# Side-chain swaps in a minibinder against a WXG100 protein

The target is a WXG100 family type VII secretion target from Lapillicoccus.

Target sequence: MGVFAKGMDPAVIDASGDKFNQFKTELIDIANAVTSTVQTIHSNWEGTDASQFVSDWNGKKAQVTAAADTLGQLGQKLKSNAQQQQSTSAG

Starting minibinder: TEEELEKNFKKMTKILEEIKEEAKSSEDDDETVKAIIQHAAANATEIAAEIKSIPRFFQKLAEKKEKKKKK

Modelled complex:
């Protein structure tokens, strides 16, 4: 009959994978928006402090992008595991 | 502009916290999935700490921009 289990339901695992993929997209969008804003601030801001801030953000952006890639990998892995669980259970 | 940047940093921090919460609520016996979840949570924690150091420059910029906007 209808079997459900919190945390082990293939449908719940698949939905969690979708959530991590959405987080990836949102992080990338925000990082791009911040980059655009940083460039605008830099064009209106003079001095070594402005240049250092831009350089610091560029480094941080790389870390955000790497984390977003990790979230994408997690999302794909969760969806793959959910699909394997469903196929294995179909016996 | 500075307001936009602060707003975006707040959004990013919120998303990082939500990632950590989703990682905690995700239970999977797959050791590979567990390892990736731990890696994602550690990355989110590190990034949140790193972006908190950036607003120090914005505090200084906001103070100067506040005086400039006053004209």
């Amino acid at each position: 009959m209808g079997v459900f289990a919190k945390g082990m339901d293939p449908a719940v695992i698949d939905a969690s994978g979708d959530k991590f993929n959405q987080f990836k997209t949102e992080l990338i969008d925000i990082a791009n928006a911040v980059t655009s804003t940083v460039q605008t601030i830099h064009s209106n801001w003079e001095g070594t402090d402005a240049s250092q801030f831009v350089s610091d953000w560029n480094g941080k952006k790389a870390q955000v992008t790497a984390a977003a890639d990790t979230l994408g990998q997690l999302g794909q892995k969760l969806k793959s595991n959910a699909q394997q669980q469903q196929s294995t259970s179909a016996g | 502009t500075e307001e936009e940047l602060e707003k975006n940093f707040k959004k990013m921090t919120k998303i990082l916290e939500e990632i950590k919460e989703e990682a905690k609520s995700s239970e999977d016996d797959d050791e590979t999935v567990k390892a990736i979840i731990q890696h994602a949570a550690a990355n989110a924690t590190e990034i949140a700490a790193e972006i908190k150091s950036i607003p120090r420059f914005f505090q200084k910029l906001a103070e100067k921009k506040e005086k400039k906007k006053k004209k």

All structures and binding effects here come from computer prediction, not from measurement.

## Asp30 to Tyr

The first variant swaps the binder's Asp30 for Tyr. This aspartate sits in the loop between the binder's two helices and hydrogen-bonds to the target's Asn81.

Predicted binding is much weaker, so the starting design remains the running best. The variant cannot be placed reliably on the target, leaving its contacts unknown. A bulky ring may be a poor substitute for a small, charged hydrogen-bond acceptor.

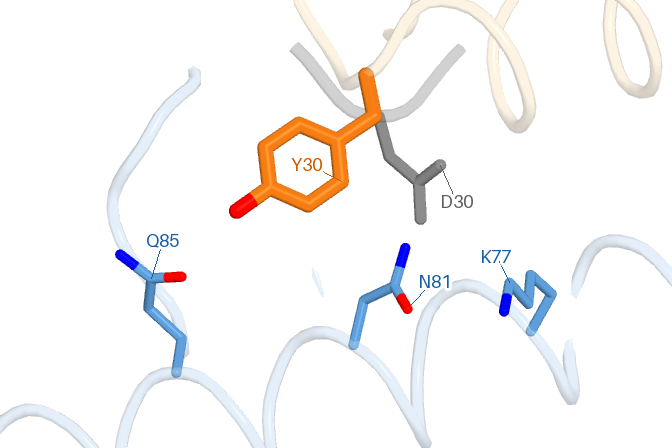
Asp30 to Tyr, overlaid on the earlier design's pose near target Lys77, Asn81 and Gln85, with the old side chain gray, the new one orange and target residues blue. Each close-up shows one of several predicted models, with close polar atoms joined by dashes; a bond that most other predictions lack is treated as absent in the text.

## Met12 to Glu and Phe58 to Pro

Met12, in the binder's first helix, rests against the target's Ile30, Ala31 and Val64. Phe58, in the second helix, touches the target's Ile41.

Computed binding goes down, and both swaps are dropped. Again no trustworthy pose emerges. Either swap could be responsible, since glutamate brings charge to a greasy patch and proline tends to disrupt helices.

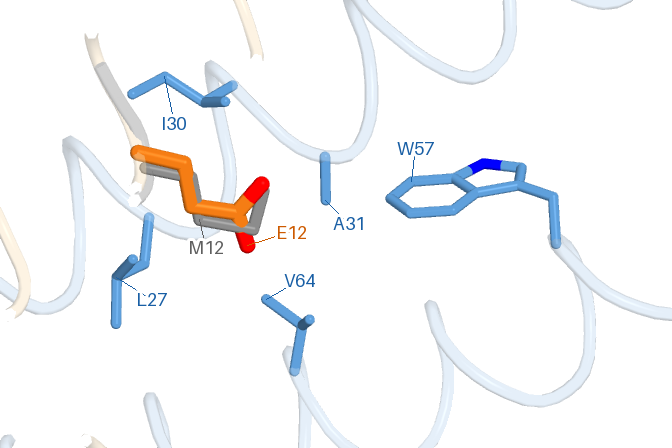
Met12 to Glu, with target Leu27, Ile30, Ala31, Trp57 and Val64.

## Ser26 to Val

Ser26 lies in the binder's connecting loop and has no lasting contact with the target.

With valine there, the design is predicted to bind more tightly and becomes the running best. Val26 nestles against the target's Phe20 and Leu78. Its branched, nonpolar side chain probably covers a hydrophobic spot that serine left unused.

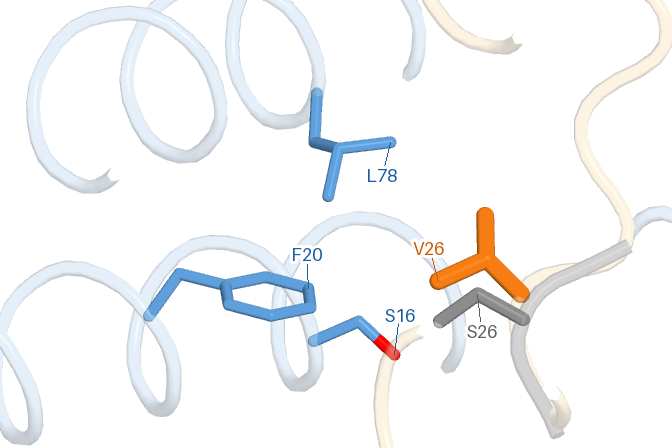
Ser26 to Val, with target Ser16, Phe20 and Leu78.

## Ile36 to Leu and Lys65 to His

Both positions are in the binder's second helix, where Ile36 touches the target's Leu74 and Lys65 lies against the target's Trp45.

Predicted binding is stronger, and the pair joins the running best. Leu36 reaches the target's Gln73 as well as Leu74, while His65 stays on Trp45. Elsewhere, binder Lys11 picks up target Ile30 and binder Leu5 loses target Ile41. Leucine's shape or histidine's ring may fit better, but their contributions cannot be separated.

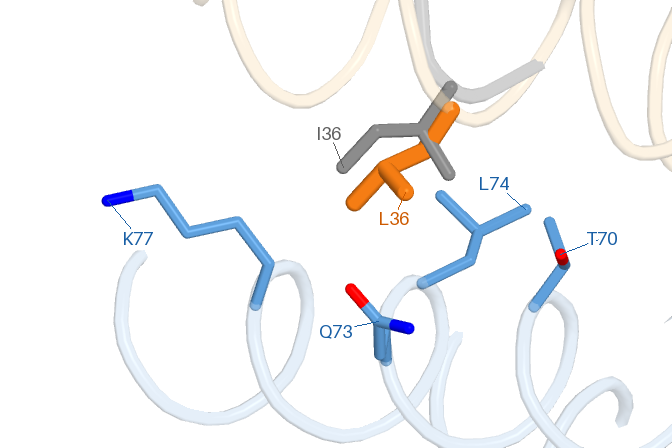
Ile36 to Leu, with target Thr70, Gln73, Leu74 and Lys77.

## Glu50 to Asp

Glu50, midway along the binder's second helix, leans on the target's Lys60.

Computed binding hardly moves, and the running best keeps Glu50. The shorter aspartate holds the contact and forms a salt bridge with Lys60. A flexible lysine can probably accommodate either acid.

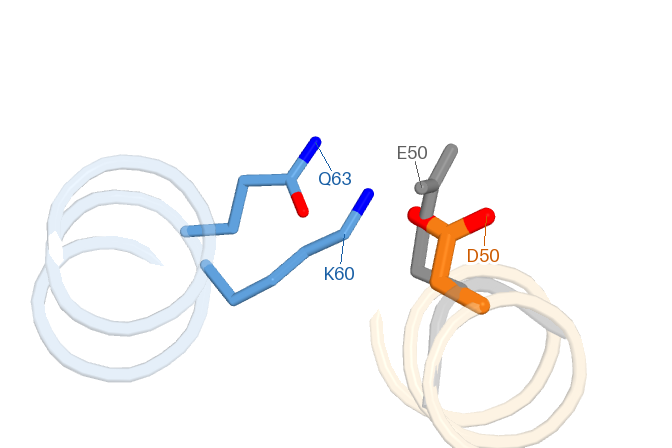
Glu50 to Asp, with target Lys60 and Gln63.

## Glu2 to Gln and Asp30 to Arg

Near the binder's N-terminus, Glu2 has no regular partner on the target. Loop residue Asp30 now makes a salt bridge to the target's Lys77 alongside its hydrogen bond to Asn81.

This variant is predicted to bind more weakly and is set aside. Gln2 also stays clear of the target, while Arg30 touches Asn81 but makes neither polar bond. Binder Asp28 loses its own hydrogen bond to Asn81, and binder Val26 leaves target Phe20. Reversing the charge beside Lys77 is the likelier cause, though it is not tested alone.

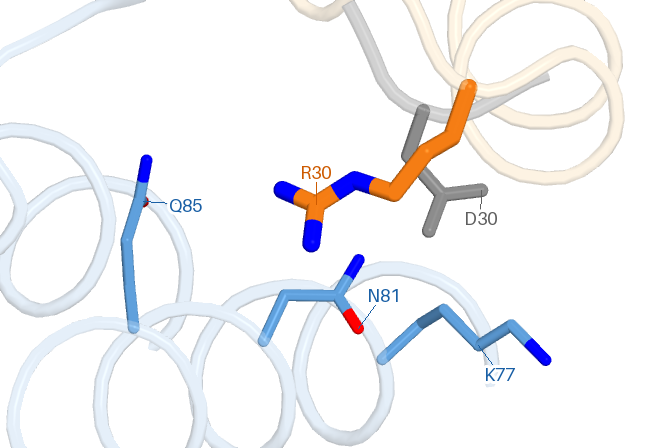
Asp30 to Arg, with target Lys77, Asn81 and Gln85.

## Leu16 to Phe

In the binder's first helix, Leu16 only grazes the target's Leu27.

The swap leaves predicted binding essentially unchanged, so Leu16 stays. Phenylalanine makes fuller contact with Leu27, suggesting there is room for a ring but little to gain from it.

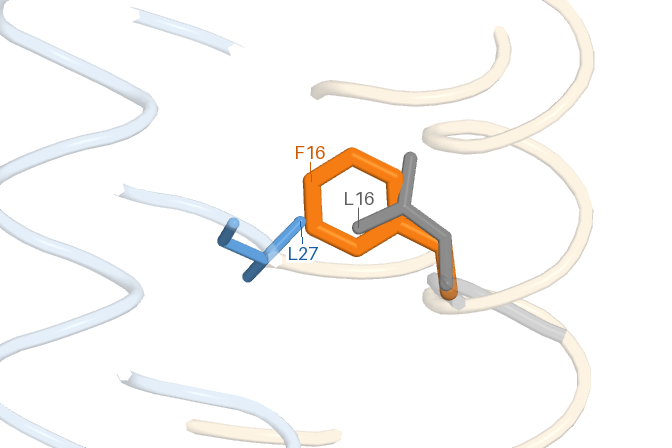
Leu16 to Phe, with target Leu27.

## Ile47 to Tyr

From the binder's second helix, Ile47 presses against the target's Gln63 and Val64.

Computed binding goes down, and the running best retains isoleucine. Tyr47 keeps both neighbors, adds the target's Ala67 and hydrogen-bonds to the backbone of Gln63. These contacts do not explain the decline, although a large, polar-tipped ring may be costly to fit between the helices.

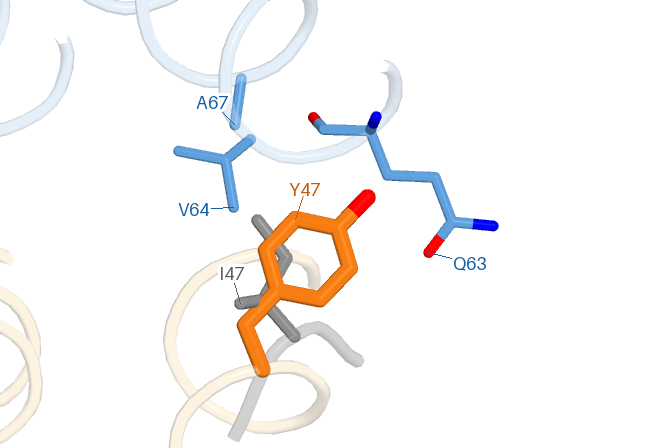
Ile47 to Tyr, with target Gln63, Val64 and Ala67.

## Asn8 to Ser

Asn8, early in the binder's first helix, sits against the target's Val34.

Predicted binding is about the same, and the swap is not kept. Serine merely brushes the target's Ile30, Ala33 and Val34, so the asparagine's contact probably contributes little.

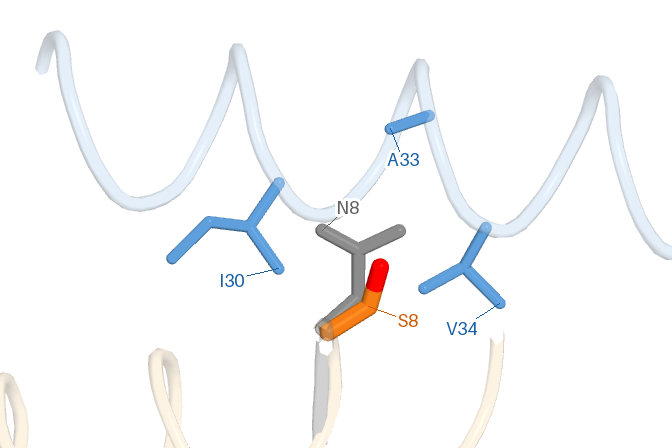
Asn8 to Ser, with target Ile30, Ala33 and Val34.

## Pro55 to Lys

Pro55 sits within the binder's second helix and makes no consistent contact with the target.

Computed binding goes up, making this variant the running best. Lys55 has no steady partner either, but neighboring Ile54 on the binder gains contact with the target's Asp56. The benefit is probably indirect: proline cannot donate a backbone hydrogen bond, and replacing it may let the helix settle more evenly on the target.

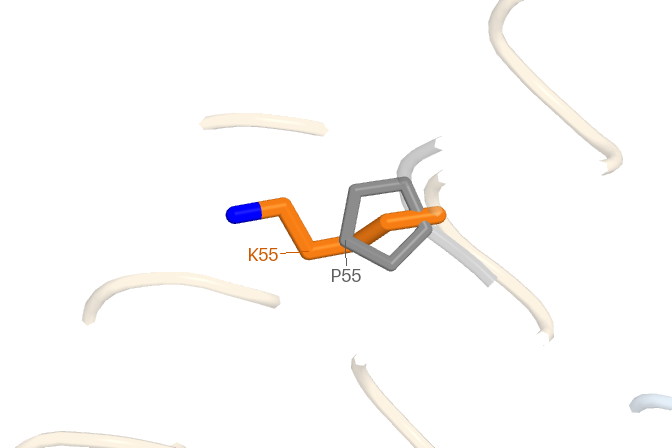
Pro55 to Lys, with no target residue near enough to be drawn.

## Ile51 to Tyr

Ile51, also in the binder's second helix, lightly touches the target's Trp57.

The variant is predicted to bind more weakly and is discarded. Tyr51 lies against the target's Trp57 and Val64, but binder Phe9 loses both Val34 and Trp57, and binder His65 loses a hydrogen bond to target Trp45. The new ring appears to crowd Phe9 out of its place.

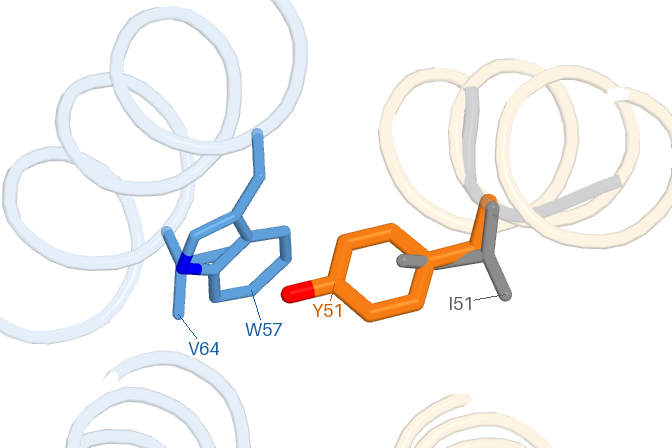
Ile51 to Tyr, with target Trp57 and Val64.

## Thr1 to Ser and Glu22 to Leu

The binder's Thr1 just skims the target's Thr37 and Ile41. Glu22, late in the first helix, hydrogen-bonds to target Ser16, forms a salt bridge with Lys19, and rests on Lys19, Phe20 and Phe23.

Predicted binding is stronger, and both swaps enter the running best. Ser1 is as peripheral as threonine was. Leu22 gives up the polar bonds but stays against Lys19, Phe20 and Phe23. Nearby, binder Val26 regains contact with target Leu78, while binder Asp28 leaves Met8 and Leu78. Leucine plausibly suits the two aromatic rings better than a charge does, though the paired swap prevents firm credit.

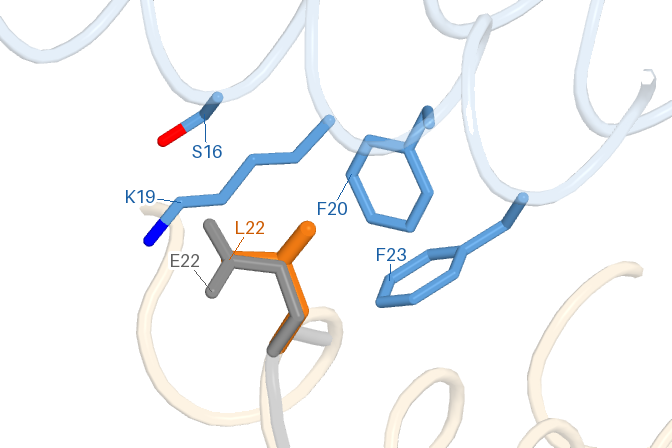
Glu22 to Leu, with target Ser16, Lys19, Phe20 and Phe23.

## Leu16 to Phe, revisited

In the current running best, the binder's Leu16 sits squarely against the target's Leu27.

Once more, computed binding holds level and leucine is retained. Phe16 touches the target's Leu27 and Val64, but among other shifts, binder Met12 loses target Ala31 and binder Ile19 loses Leu27. The ring seems to redistribute the packing without improving it.

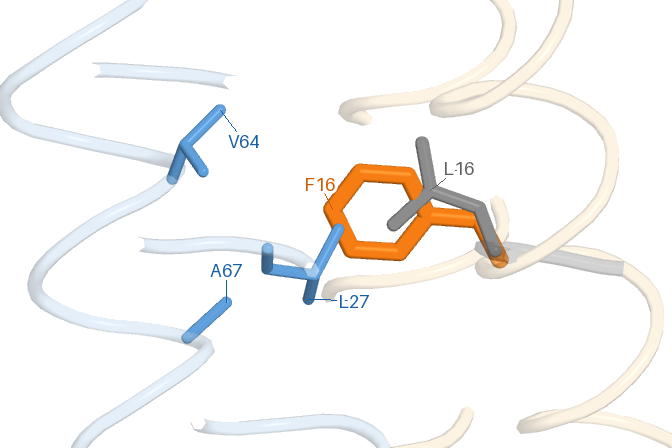
Leu16 to Phe, with target Leu27, Val64 and Ala67.

## Phe9 to Leu and Met12 to Arg

These residues lie a turn apart in the binder's first helix. Phe9 contacts the target's Val34 and Trp57, and Met12 contacts the target's Ile30, Ala31 and Val64.

Computed binding goes down sharply, and neither swap survives. Leu9 scarcely reaches Val34 and misses Trp57. Arg12 touches the target's Asp29 and Ile30, abandoning Ala31 and Val64, while binder Leu5 loses target Val34 and Phe53. Shrinking one hydrophobic side chain and charging another probably undoes the core together. Both variants with a charge at position 12 fare poorly, but each carries a second swap.

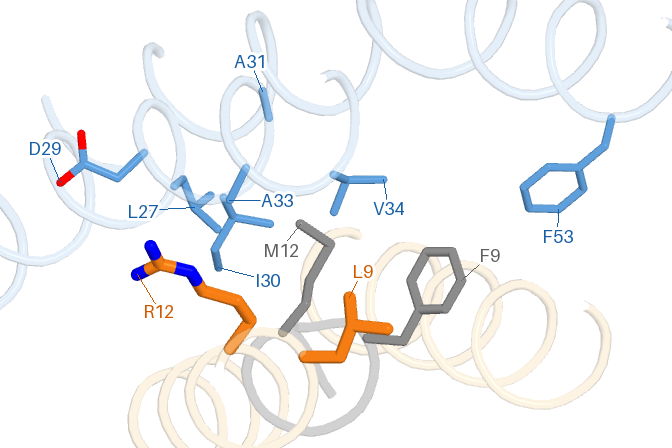
Phe9 to Leu and Met12 to Arg, with target residues including Asp29, Ile30, Ala31 and Val34.

## Glu50 to Asp, revisited

The binder's Glu50 now both touches the target's Lys60 and forms a salt bridge with it.

There is no clear change in predicted binding, so Glu50 remains. Aspartate preserves the bridge, though binder Glu46 and Ile47 lose their contacts with target Gln63. As before, the length of the acid seems unimportant.

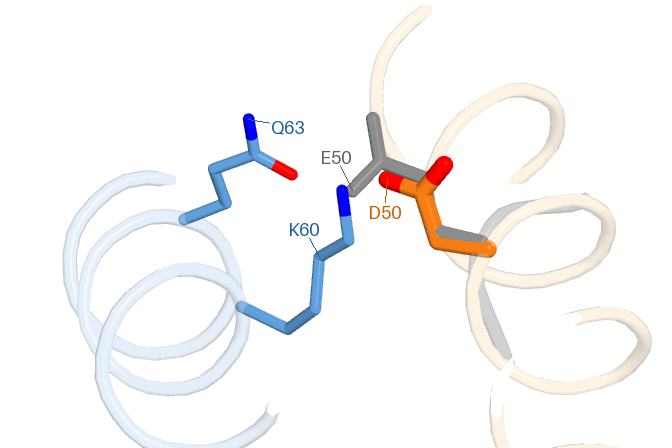
Glu50 to Asp, with target Lys60 and Gln63.

## Phe58 to Trp

Late in the binder's second helix, Phe58 fits among the target's Ile41, Trp45 and Phe53.

The variant is predicted to bind about as tightly, and the running best is unchanged. Trp58 keeps Ile41 and Phe53, but both it and binder Ala62 lack contact with Trp45. This patch apparently accepts a larger ring without rewarding it.

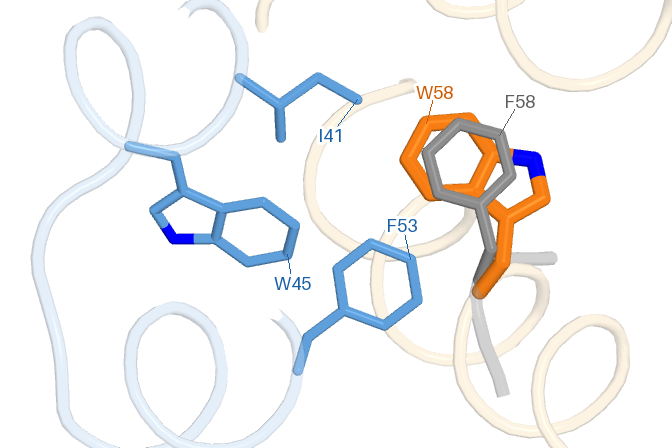
Phe58 to Trp, with target Ile41, Trp45 and Phe53.

## Val26 to Gly

In the binder's loop, Val26 covers the target's Phe20 and Leu78.

Predicted binding is weaker, so valine stays. Glycine makes only a glancing contact with the target's Phe4. Binder Asp28 also loses its hydrogen bond to target Asn81, and binder Val33 slips off target Lys77. Like the earlier serine, glycine probably leaves the hydrophobic spot uncovered, and it may loosen the loop too.

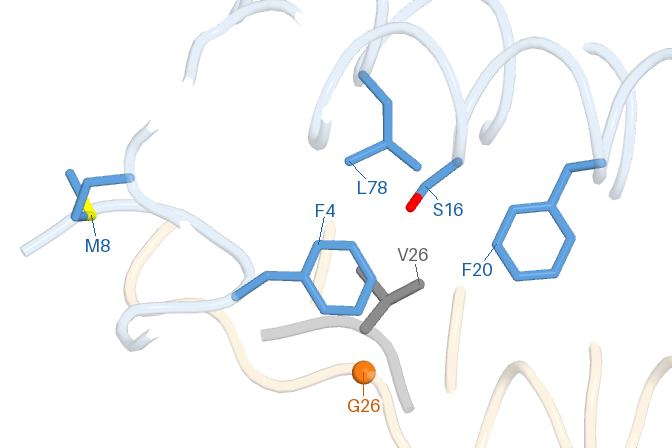
Val26 to Gly, with target Phe4, Met8, Ser16, Phe20 and Leu78.

## Glu27 to Val and Ile47 to Leu

The binder's loop residue Glu27 touches the target's Met8, while Ile47 in the second helix meets the target's Gln63 and Val64.

Computed binding stays much as it was, and the pair is not adopted. Val27 contacts the target's Lys6 instead, and Leu47 keeps the same partners as isoleucine. Unless the two effects cancel, position 47 tolerates a similar-sized aliphatic residue more readily than tyrosine.

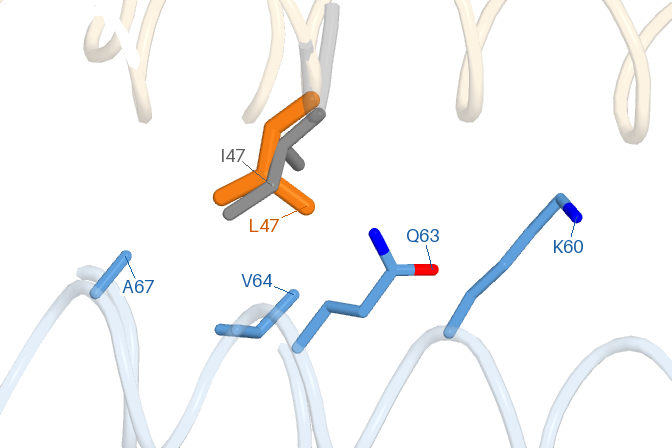
Ile47 to Leu, with target Lys60, Gln63, Val64 and Ala67.

## The best design

The best design overall carries Thr1 to Ser, Glu22 to Leu, Ser26 to Val, Ile36 to Leu, Pro55 to Lys and Lys65 to His. Its predicted binding is far stronger than the starting design's, and its interface is modelled with confidence.

Final sequence: SEEELEKNFKKMTKILEEIKELAKSVEDDDETVKALIQHAAANATEIAAEIKSIKRFFQKLAEKHEKKKKK

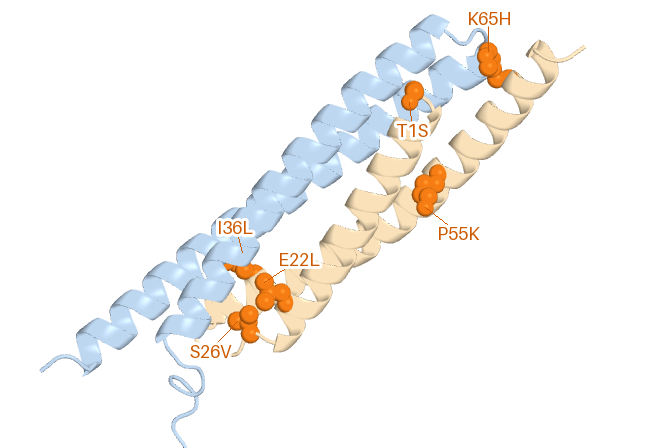
The final complex, with the target pale blue, the binder pale orange and side chains that differ from the start shown as orange spheres.

## What this target wants from a binder

The predictions favor a long hydrophobic face. In the binder's first helix, Leu5, Phe9, Met12, Ile15, Ile19 and Leu22 cover a strip running from the target's Ile41 through Val34 and Leu27 to Phe20. Binder Val26 extends this cover to target Leu78, and does better than serine or glycine.

The second helix needs aliphatic side chains at 33, 36 and 37 for the target's Leu74 and Leu78, and at 47 for Val64. An aromatic residue at 58, supported by Leu61 and His65, serves the patch around the target's Trp45 and Phe53.

At the edges, the models favor aspartate at binder position 30 for the target's Lys77 and Asn81, and accept either acid at 50 for Lys60. They disfavor tyrosine at binder positions 30, 47 and 51 and proline within the second helix. Paired swaps also warn against arginine at 30, charge at 12 and a smaller residue at 9. Extra bulk at 16 or 58 brings no predicted gain, so covering bare hydrophobic surface looks more promising than enlarging residues that already fit.